# Reshaping a minibinder against 7,8-dihydroneopterin aldolase

We began with a 78-residue minibinder, modelled with its second strand running along a strand of the target, 7,8-dihydroneopterin aldolase from Bacteroidales. The structures were computed, and the effect of each substitution was inferred from those predictions rather than measured.

The target sequence: MKCTVEVNGLKIHAFHGALPEERITGNLYSVDLSVQYPFEKALLTDNLDDTVNYARLCEIITTEMLVPSVLLEHVAGRIITAVNKDFPLCSGGKIRIAKTVPPICAVMDSCAVSIEW

The starting binder: GEEEEEEEFVGALFEFRFEGEPGKPRKATFELESKKGIKMKKEVNFSPDMSDDEVARAVTEARRSFYSNFKALLKQLQ

Structure prediction before any mutation:
Amino acid sequence: MKCTVEVNGLKIHAFHGALPEERITGNLYSVDLSVQYPFEKALLTDNLDDTVNYARLCEIITTEMLVPSVLLEHVAGRIITAVNKDFPLCSGGKIRIAKTVPPICAVMDSCAVSIEW
Amino acid sequence: GEEEEEEEFVGALFEFRFEGEPGKPRKATFELESKKGIKMKKEVNFSPDMSDDEVARAVTEARRSFYSNFKALLKQLQ
Repeated sequence: MKCTVEVNGLKIHAFHGALPEERITGNLYSVDLSVQYPFEKALLTDNLDDTVNYARLCEIITTEMLVPSVLLEHVAGRIITAVNKDFPLCSGGKIRIAKTVPPICAVMDSCAVSIEW
Repeated sequence: GEEEEEEEFVGALFEFRFEGEPGKPRKATFELESKKGIKMKKEVNFSPDMSDDEVARAVTEARRSFYSNFKALLKQLQ
């Protein structure tokens, strides 16, 4: 049996990118993260140590997103590494990081990166 | 090193998709999947104001960066 814990639509203001404006004023980002793990024991024992902790996932995302990177792929890689370190029994997951563009922005490059591992 | 990175691409599956027309929003999508099932996808949207040459150069550089970052990701995940 595999189970999934999900963080969906976590909004974080962060300062990723190559452009000076992106580093100074920042952008709003949306992060989705799902982690798969074998939690048959957690279903039986109701023990947080037997499952992936949602609150800890949010802490990992927030911590890494507040450290600026030029590339969203690099940020996503740091998050995956931290997840695998804290939850070594996870069997994989998916992360998506998207720069949210303001509705009235006439000229803007937007970017989203997804990684499944 | 460099030989190990090239071996990590053996059998990788990739897809590139480009959508849109000059004067309208345009989108490039890059996907790679390793033999071990690690997948990376990147979507880039280009402003309607960008010229065809600007978009082509941006796509070429985005593709190169995407491959390099995928190799780095595989190395990190072992």

The binder's Lys39, Lys41, Glu43 and Asn45 made backbone hydrogen bonds with the target's Glu116, Ser114, Ala112 and Ser110, respectively. Salt bridges joined binder Lys39, Lys42 and Glu43 to target Glu116, Glu73 and Arg96. The binder's first helix lay against the target's Glu73 and Ile115, and a loop reached its Val107. Each step started from the best design so far, the parent sequence.

## S47V+L73Y

The thing to know about S47V+L73Y is that it weakened the predicted interaction. In the parent, loop residue Ser47 had touched the target's Val107, and helix residue Leu73 its Ile115. The variant could not be placed reliably, so neither substitution could be singled out, and we kept the parent.

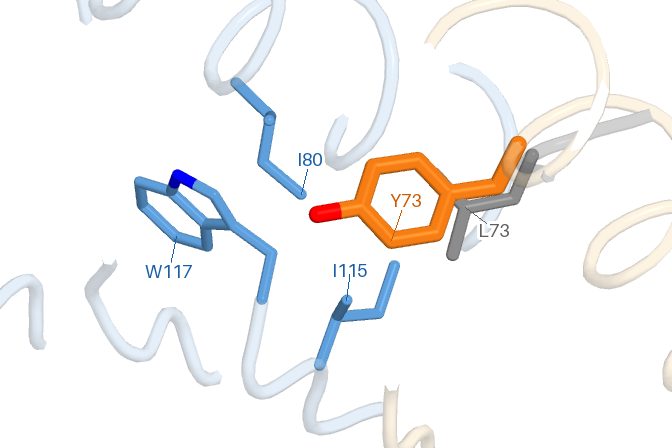
L73Y, laid onto the earlier pose near target Ile80, Ile115 and Trp117, with the old side chain gray, the new one orange and target residues blue. These views use one predicted model apiece and draw its polar contacts as dashes; the text follows the consensus of the predictions, so the two can differ.

## E43R+S47T

As a result of E43R+S47T, predicted affinity was lost, and the pair was dropped. No dependable pose emerged. Arginine on the binder's strand replaced the acidic partner of the target's Arg96 with a like charge, a plausible cost, although the loop's contact with target Val107 may also have suffered.

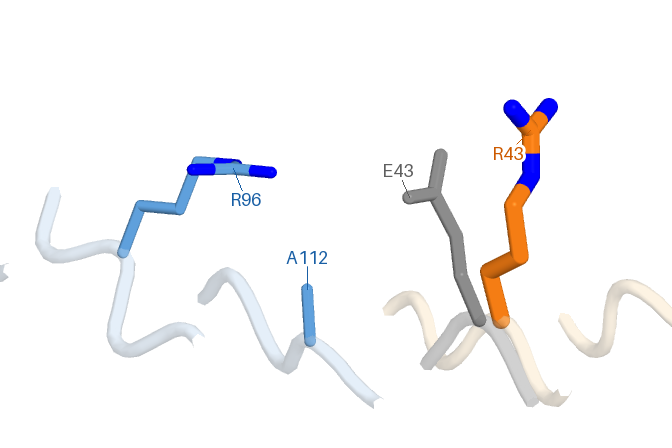
E43R beside target Arg96 and Ala112.

## M50A

What happened to predicted binding with M50A was that it went up sharply. Met50, in the binder's loop, had made no consistent contact, whereas alanine nestled against the target's Val107. Binder Val44 and Phe46 now met target Met108 and Val107, and Asn45 added a backbone hydrogen bond to target Asp109, though binder Lys42 came away from target Glu73. Removing bulk probably let this end settle closer. This became the parent sequence.

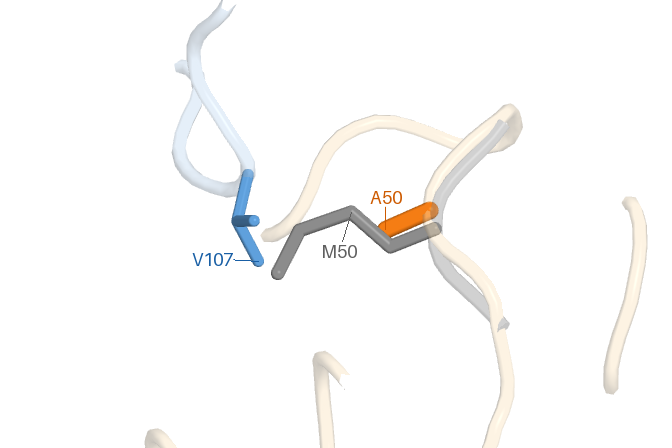
M50A near target Val107, with the old binder laid onto the new pose.

## K42L+V44I+S47K

The combination K42L+V44I+S47K strengthened the modelled interaction and was carried forward. On the strand, Lys42 had rested on the target's Cys111, while leucine only grazed its Ala112 and Val113; Ile44 kept valine's contact with target Met108. In the loop, Lys47 retained serine's backbone hydrogen bond to target Val107 and spread along Ala106 through Asp109. That longer reach may have helped, but the three were never separated.

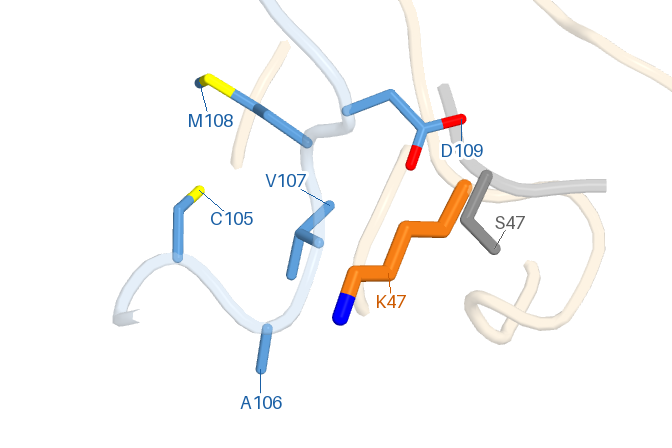
S47K along target Cys105 through Asp109.

## I44E+F46R+L77W

With I44E+F46R+L77W, much of the predicted affinity was lost, and the parent stayed. Strand residues Ile44 and Phe46 had covered the target's Met108 and Val107, and helix residue Leu77 had met its Ile80. The variant had no reliable placement. Charges on a greasy patch and a bulky tryptophan were both plausible culprits.

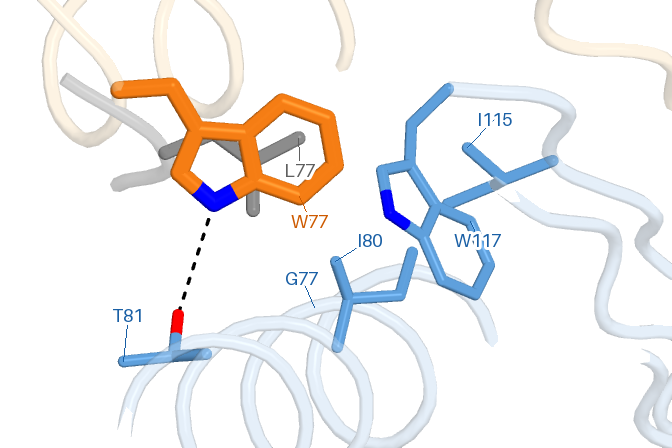
L77W near target Gly77, Ile80, Thr81 and Trp117.

## K39Y+E43K+N69W

Modelled binding went down steeply with K39Y+E43K+N69W, so we set it aside. Its position on the target was uncertain. Together, the substitutions removed the strand's lysine beside target Glu116, reversed the charge facing target Arg96, and put a large ring where helix residue Asn69 had hydrogen-bonded to target Glu73.

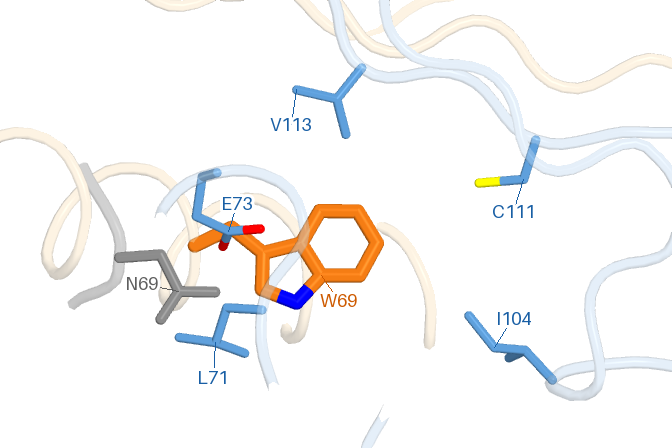
N69W near target Leu71, Glu73 and Val113.

## E43R+N45A

The thing to know about E43R+N45A is that it weakened the predicted interaction, leaving the parent in place. Both strand positions kept their backbone hydrogen bonds, and binder Ile38 gained contact with target Trp117. But the salt bridge to target Arg96 and the side-chain hydrogen bond to target Ser110 disappeared, suggesting that side chains mattered beyond the strand pairing.

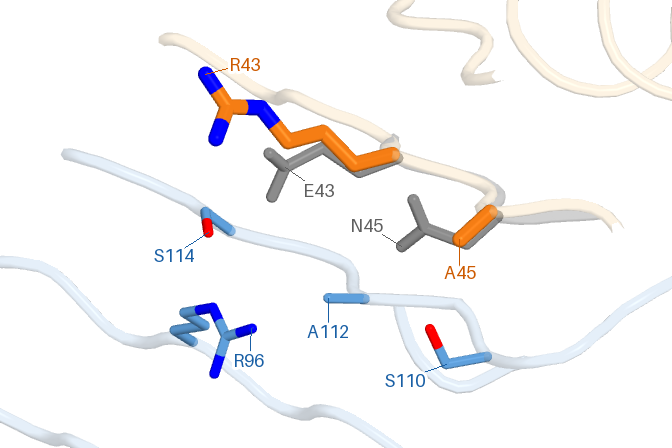
E43R and N45A opposite target Arg96, Ser110 and Ala112.

## M40Y+I44E+F46V

As a result of M40Y+I44E+F46V, predicted affinity fell a long way, and the variant was discarded. Met40 had lain across the target's Glu73, Val113 and Ile115, with Ile44 and Phe46 farther along the strand at its Met108 and Val107. No trustworthy pose remained; added bulk, a new charge or lost hydrophobic surface could each have contributed.

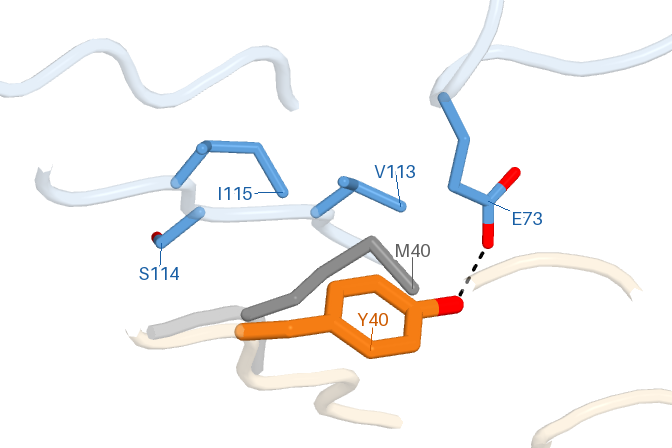
M40Y near target Glu73, Val113 and Ile115.

## E54R+L77H

What happened to predicted binding with E54R+L77H was that it dropped sharply, and we kept the parent. In the helix, Arg54 touched target Val107 as glutamate had. His77 still reached target Ile80 and added a hydrogen bond to the backbone of target Gly77. That bond did not rescue the pair, perhaps because histidine suited the nonpolar neighbour less well than leucine.

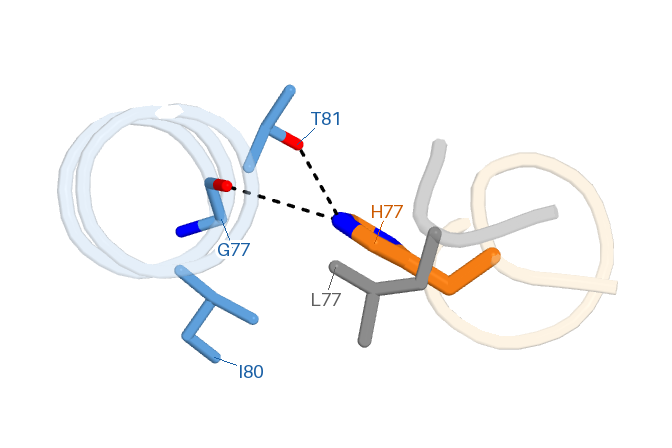
L77H beside target Gly77, Ile80 and Thr81.

## N69Y

On its own, N69Y greatly weakened the modelled interaction and was not kept. Tyrosine still lay against the target's Leu71 and Glu73, but asparagine's hydrogen bond to Glu73 was gone. This helix position seemed to favor a compact polar side chain over a ring.

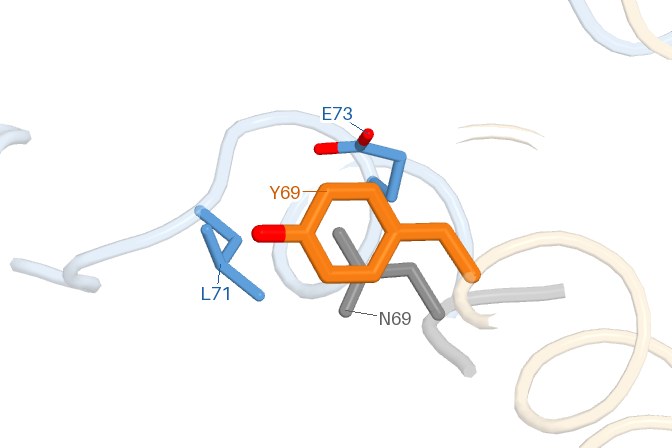
N69Y against target Leu71 and Glu73.

## L42D

With L42D, a great deal of predicted affinity was lost, so leucine stayed. It had only brushed the target's Ala112 and Val113, yet aspartate left the binder without a dependable pose. Since lysine had also served at this strand position, the trouble may have been negative charge near target Glu73, or aspartate's poor fit to strands.

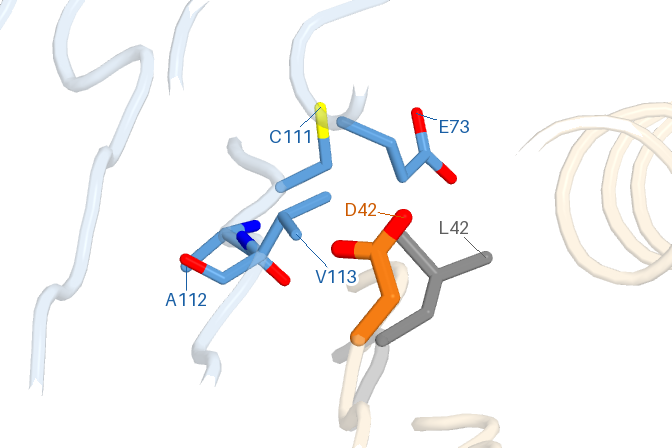
L42D, laid onto the earlier pose near target Glu73, Ala112 and Val113.

## K47R+A50I

Computed binding went down with K47R+A50I, and the parent stood. In the loop, Arg47 gained a hydrogen bond to the backbone of target Ala106 but gave up lysine's contact with target Asp109. Ile50 touched target Val107, as alanine had. Crowding at position 50 would fit the earlier methionine result, though this pair could not establish it.

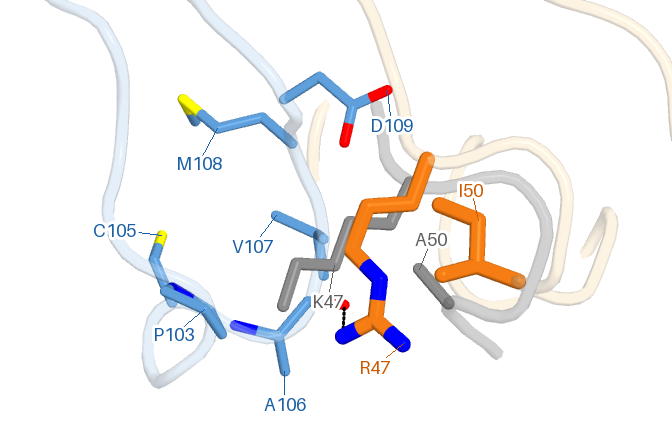
K47R and A50I around target Ala106, Val107, Met108 and Asp109.

## M40I

The thing to know about M40I is that it weakened the predicted interaction severely, so methionine remained. Isoleucine kept the strand's contacts with target Val113 and Ile115 but no longer reached target Glu73, and binder Asn69 stopped resting against Glu73 too. A long, flexible side chain apparently filled this space better than a branched one.

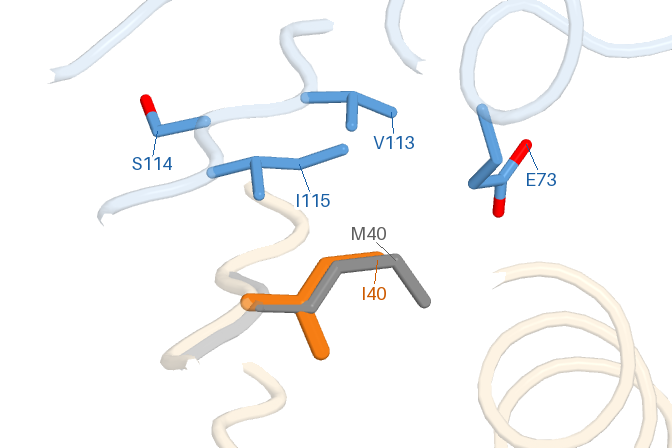
M40I near target Glu73, Val113 and Ile115.

## K41I+A58L

As a result of K41I+A58L, predicted affinity was gained, giving a new parent sequence. Ile41 preserved the strand's backbone hydrogen bond to target Ser114 while shedding lysine's side-chain contact. In the helix, Ala58 had scarcely reached target Val107, whereas leucine pressed against both Val107 and Met108. Better hydrophobic coverage and isoleucine's liking for strands may each have helped. Binder Phe46 lost touch with target Met108, as in several weaker variants, so that loss alone explained little.

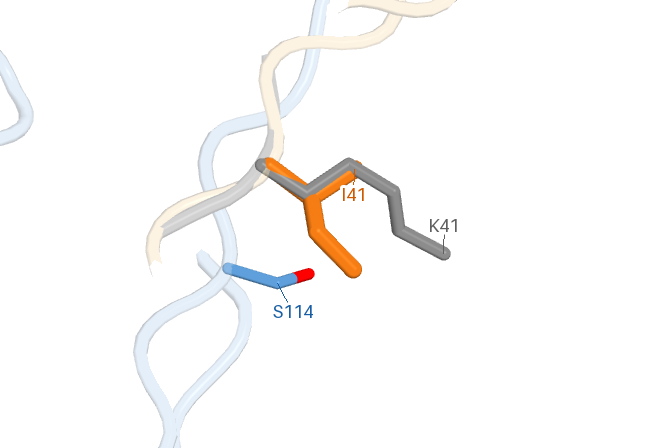
K41I opposite target Ser114.

## I38R+M40H+E43L

What happened to predicted binding with I38R+M40H+E43L was that it plunged, and the parent was retained. The variant could not be positioned with confidence. Ile38 had only skimmed the target's Ile115 through Trp117, but the other two strand substitutions removed the methionine over its Val113 and Ile115 and the salt bridge to its Arg96, making them likelier suspects.

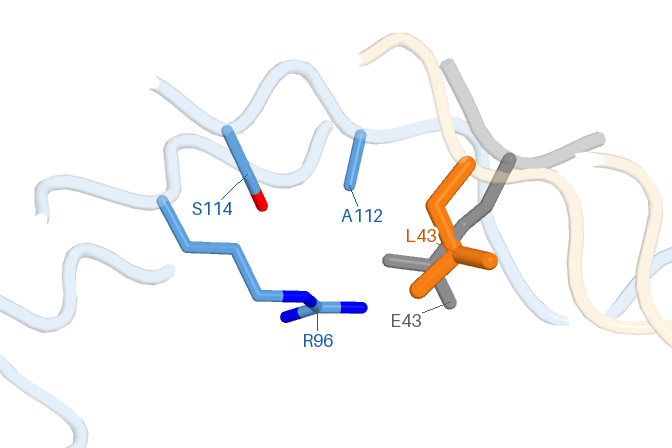
E43L near target Arg96, Ala112 and Ser114.

## K39D+L73Y

The pair K39D+L73Y greatly weakened the modelled interaction and was dropped. Asp39 kept the strand's backbone hydrogen bond to target Glu116 but brought a like charge close to it. In the helix, Tyr73 touched target Gly77 as well as Ile115, while binder Gln76 lost its hydrogen bond to the backbone of target His74 and binder Leu77 left target Ile80. Both repulsion and a displaced helix were plausible.

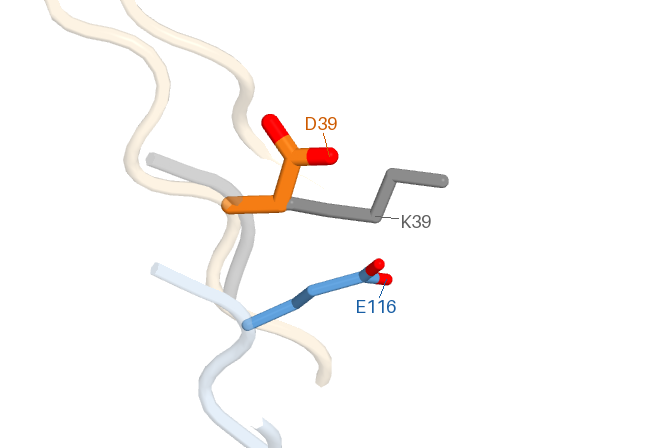
K39D facing target Glu116.

## L77E

With L77E, predicted affinity was lost by a wide margin, and we kept leucine. It had sat against the target's Ile80, whereas glutamate hardly reached the target's Gly77, Ile80 or Thr81. Binder Gln76 also lost its hydrogen bond to target His74 and its contact with target Gly77. The leucine probably anchored this end of the helix.

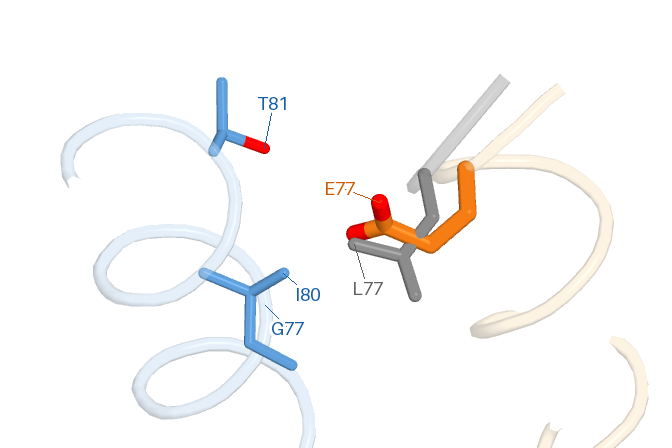
L77E near target Gly77, Ile80 and Thr81.

## What this target wants

The best design carried K41I+K42L+V44I+S47K+M50A+A58L. It was predicted to bind far better than the start, with a confidently modelled interface.

The final binder: GEEEEEEEFVGALFEFRFEGEPGKPRKATFELESKKGIKMILEINFKPDASDDEVARLVTEARRSFYSNFKALLKQLQ

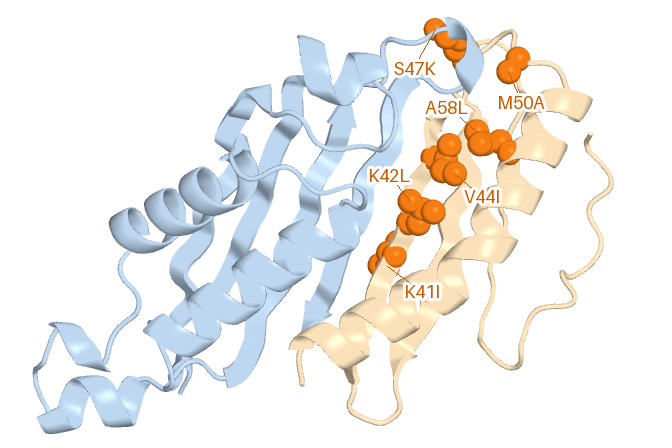
The whole final complex, with the target pale blue, the binder pale orange and side chains that differ from the start as orange spheres.

The predictions favored a binder strand paired through positions 39, 41, 43 and 45 with the target's edge from Asp109 to Glu116. Along it, they favored lysine at 39 by target Glu116, glutamate at 43 by target Arg96, and asparagine at 45 by target Ser110, although none was tested alone.

Around the target's Val107 and Met108, they favored hydrophobic cover from binder Ile44, Phe46 and Leu58, a long Lys47 alongside, and a small residue at 50, the clearest single gain. Elsewhere, they preferred flexible Met40 over target Val113 and Ile115, compact polar Asn69 at target Glu73, and helix leucines 73 and 77 against target Ile115 and Ile80.

On this computed evidence, the things to avoid were acids at binder positions 42 and 77, isoleucine at 40, a ring at 69 and bulk at 50. Like charges facing the target's Arg96 or Glu116, charges on its hydrophobic patch and tyrosine at binder position 73 also fared poorly, though only ever in combination with other substitutions.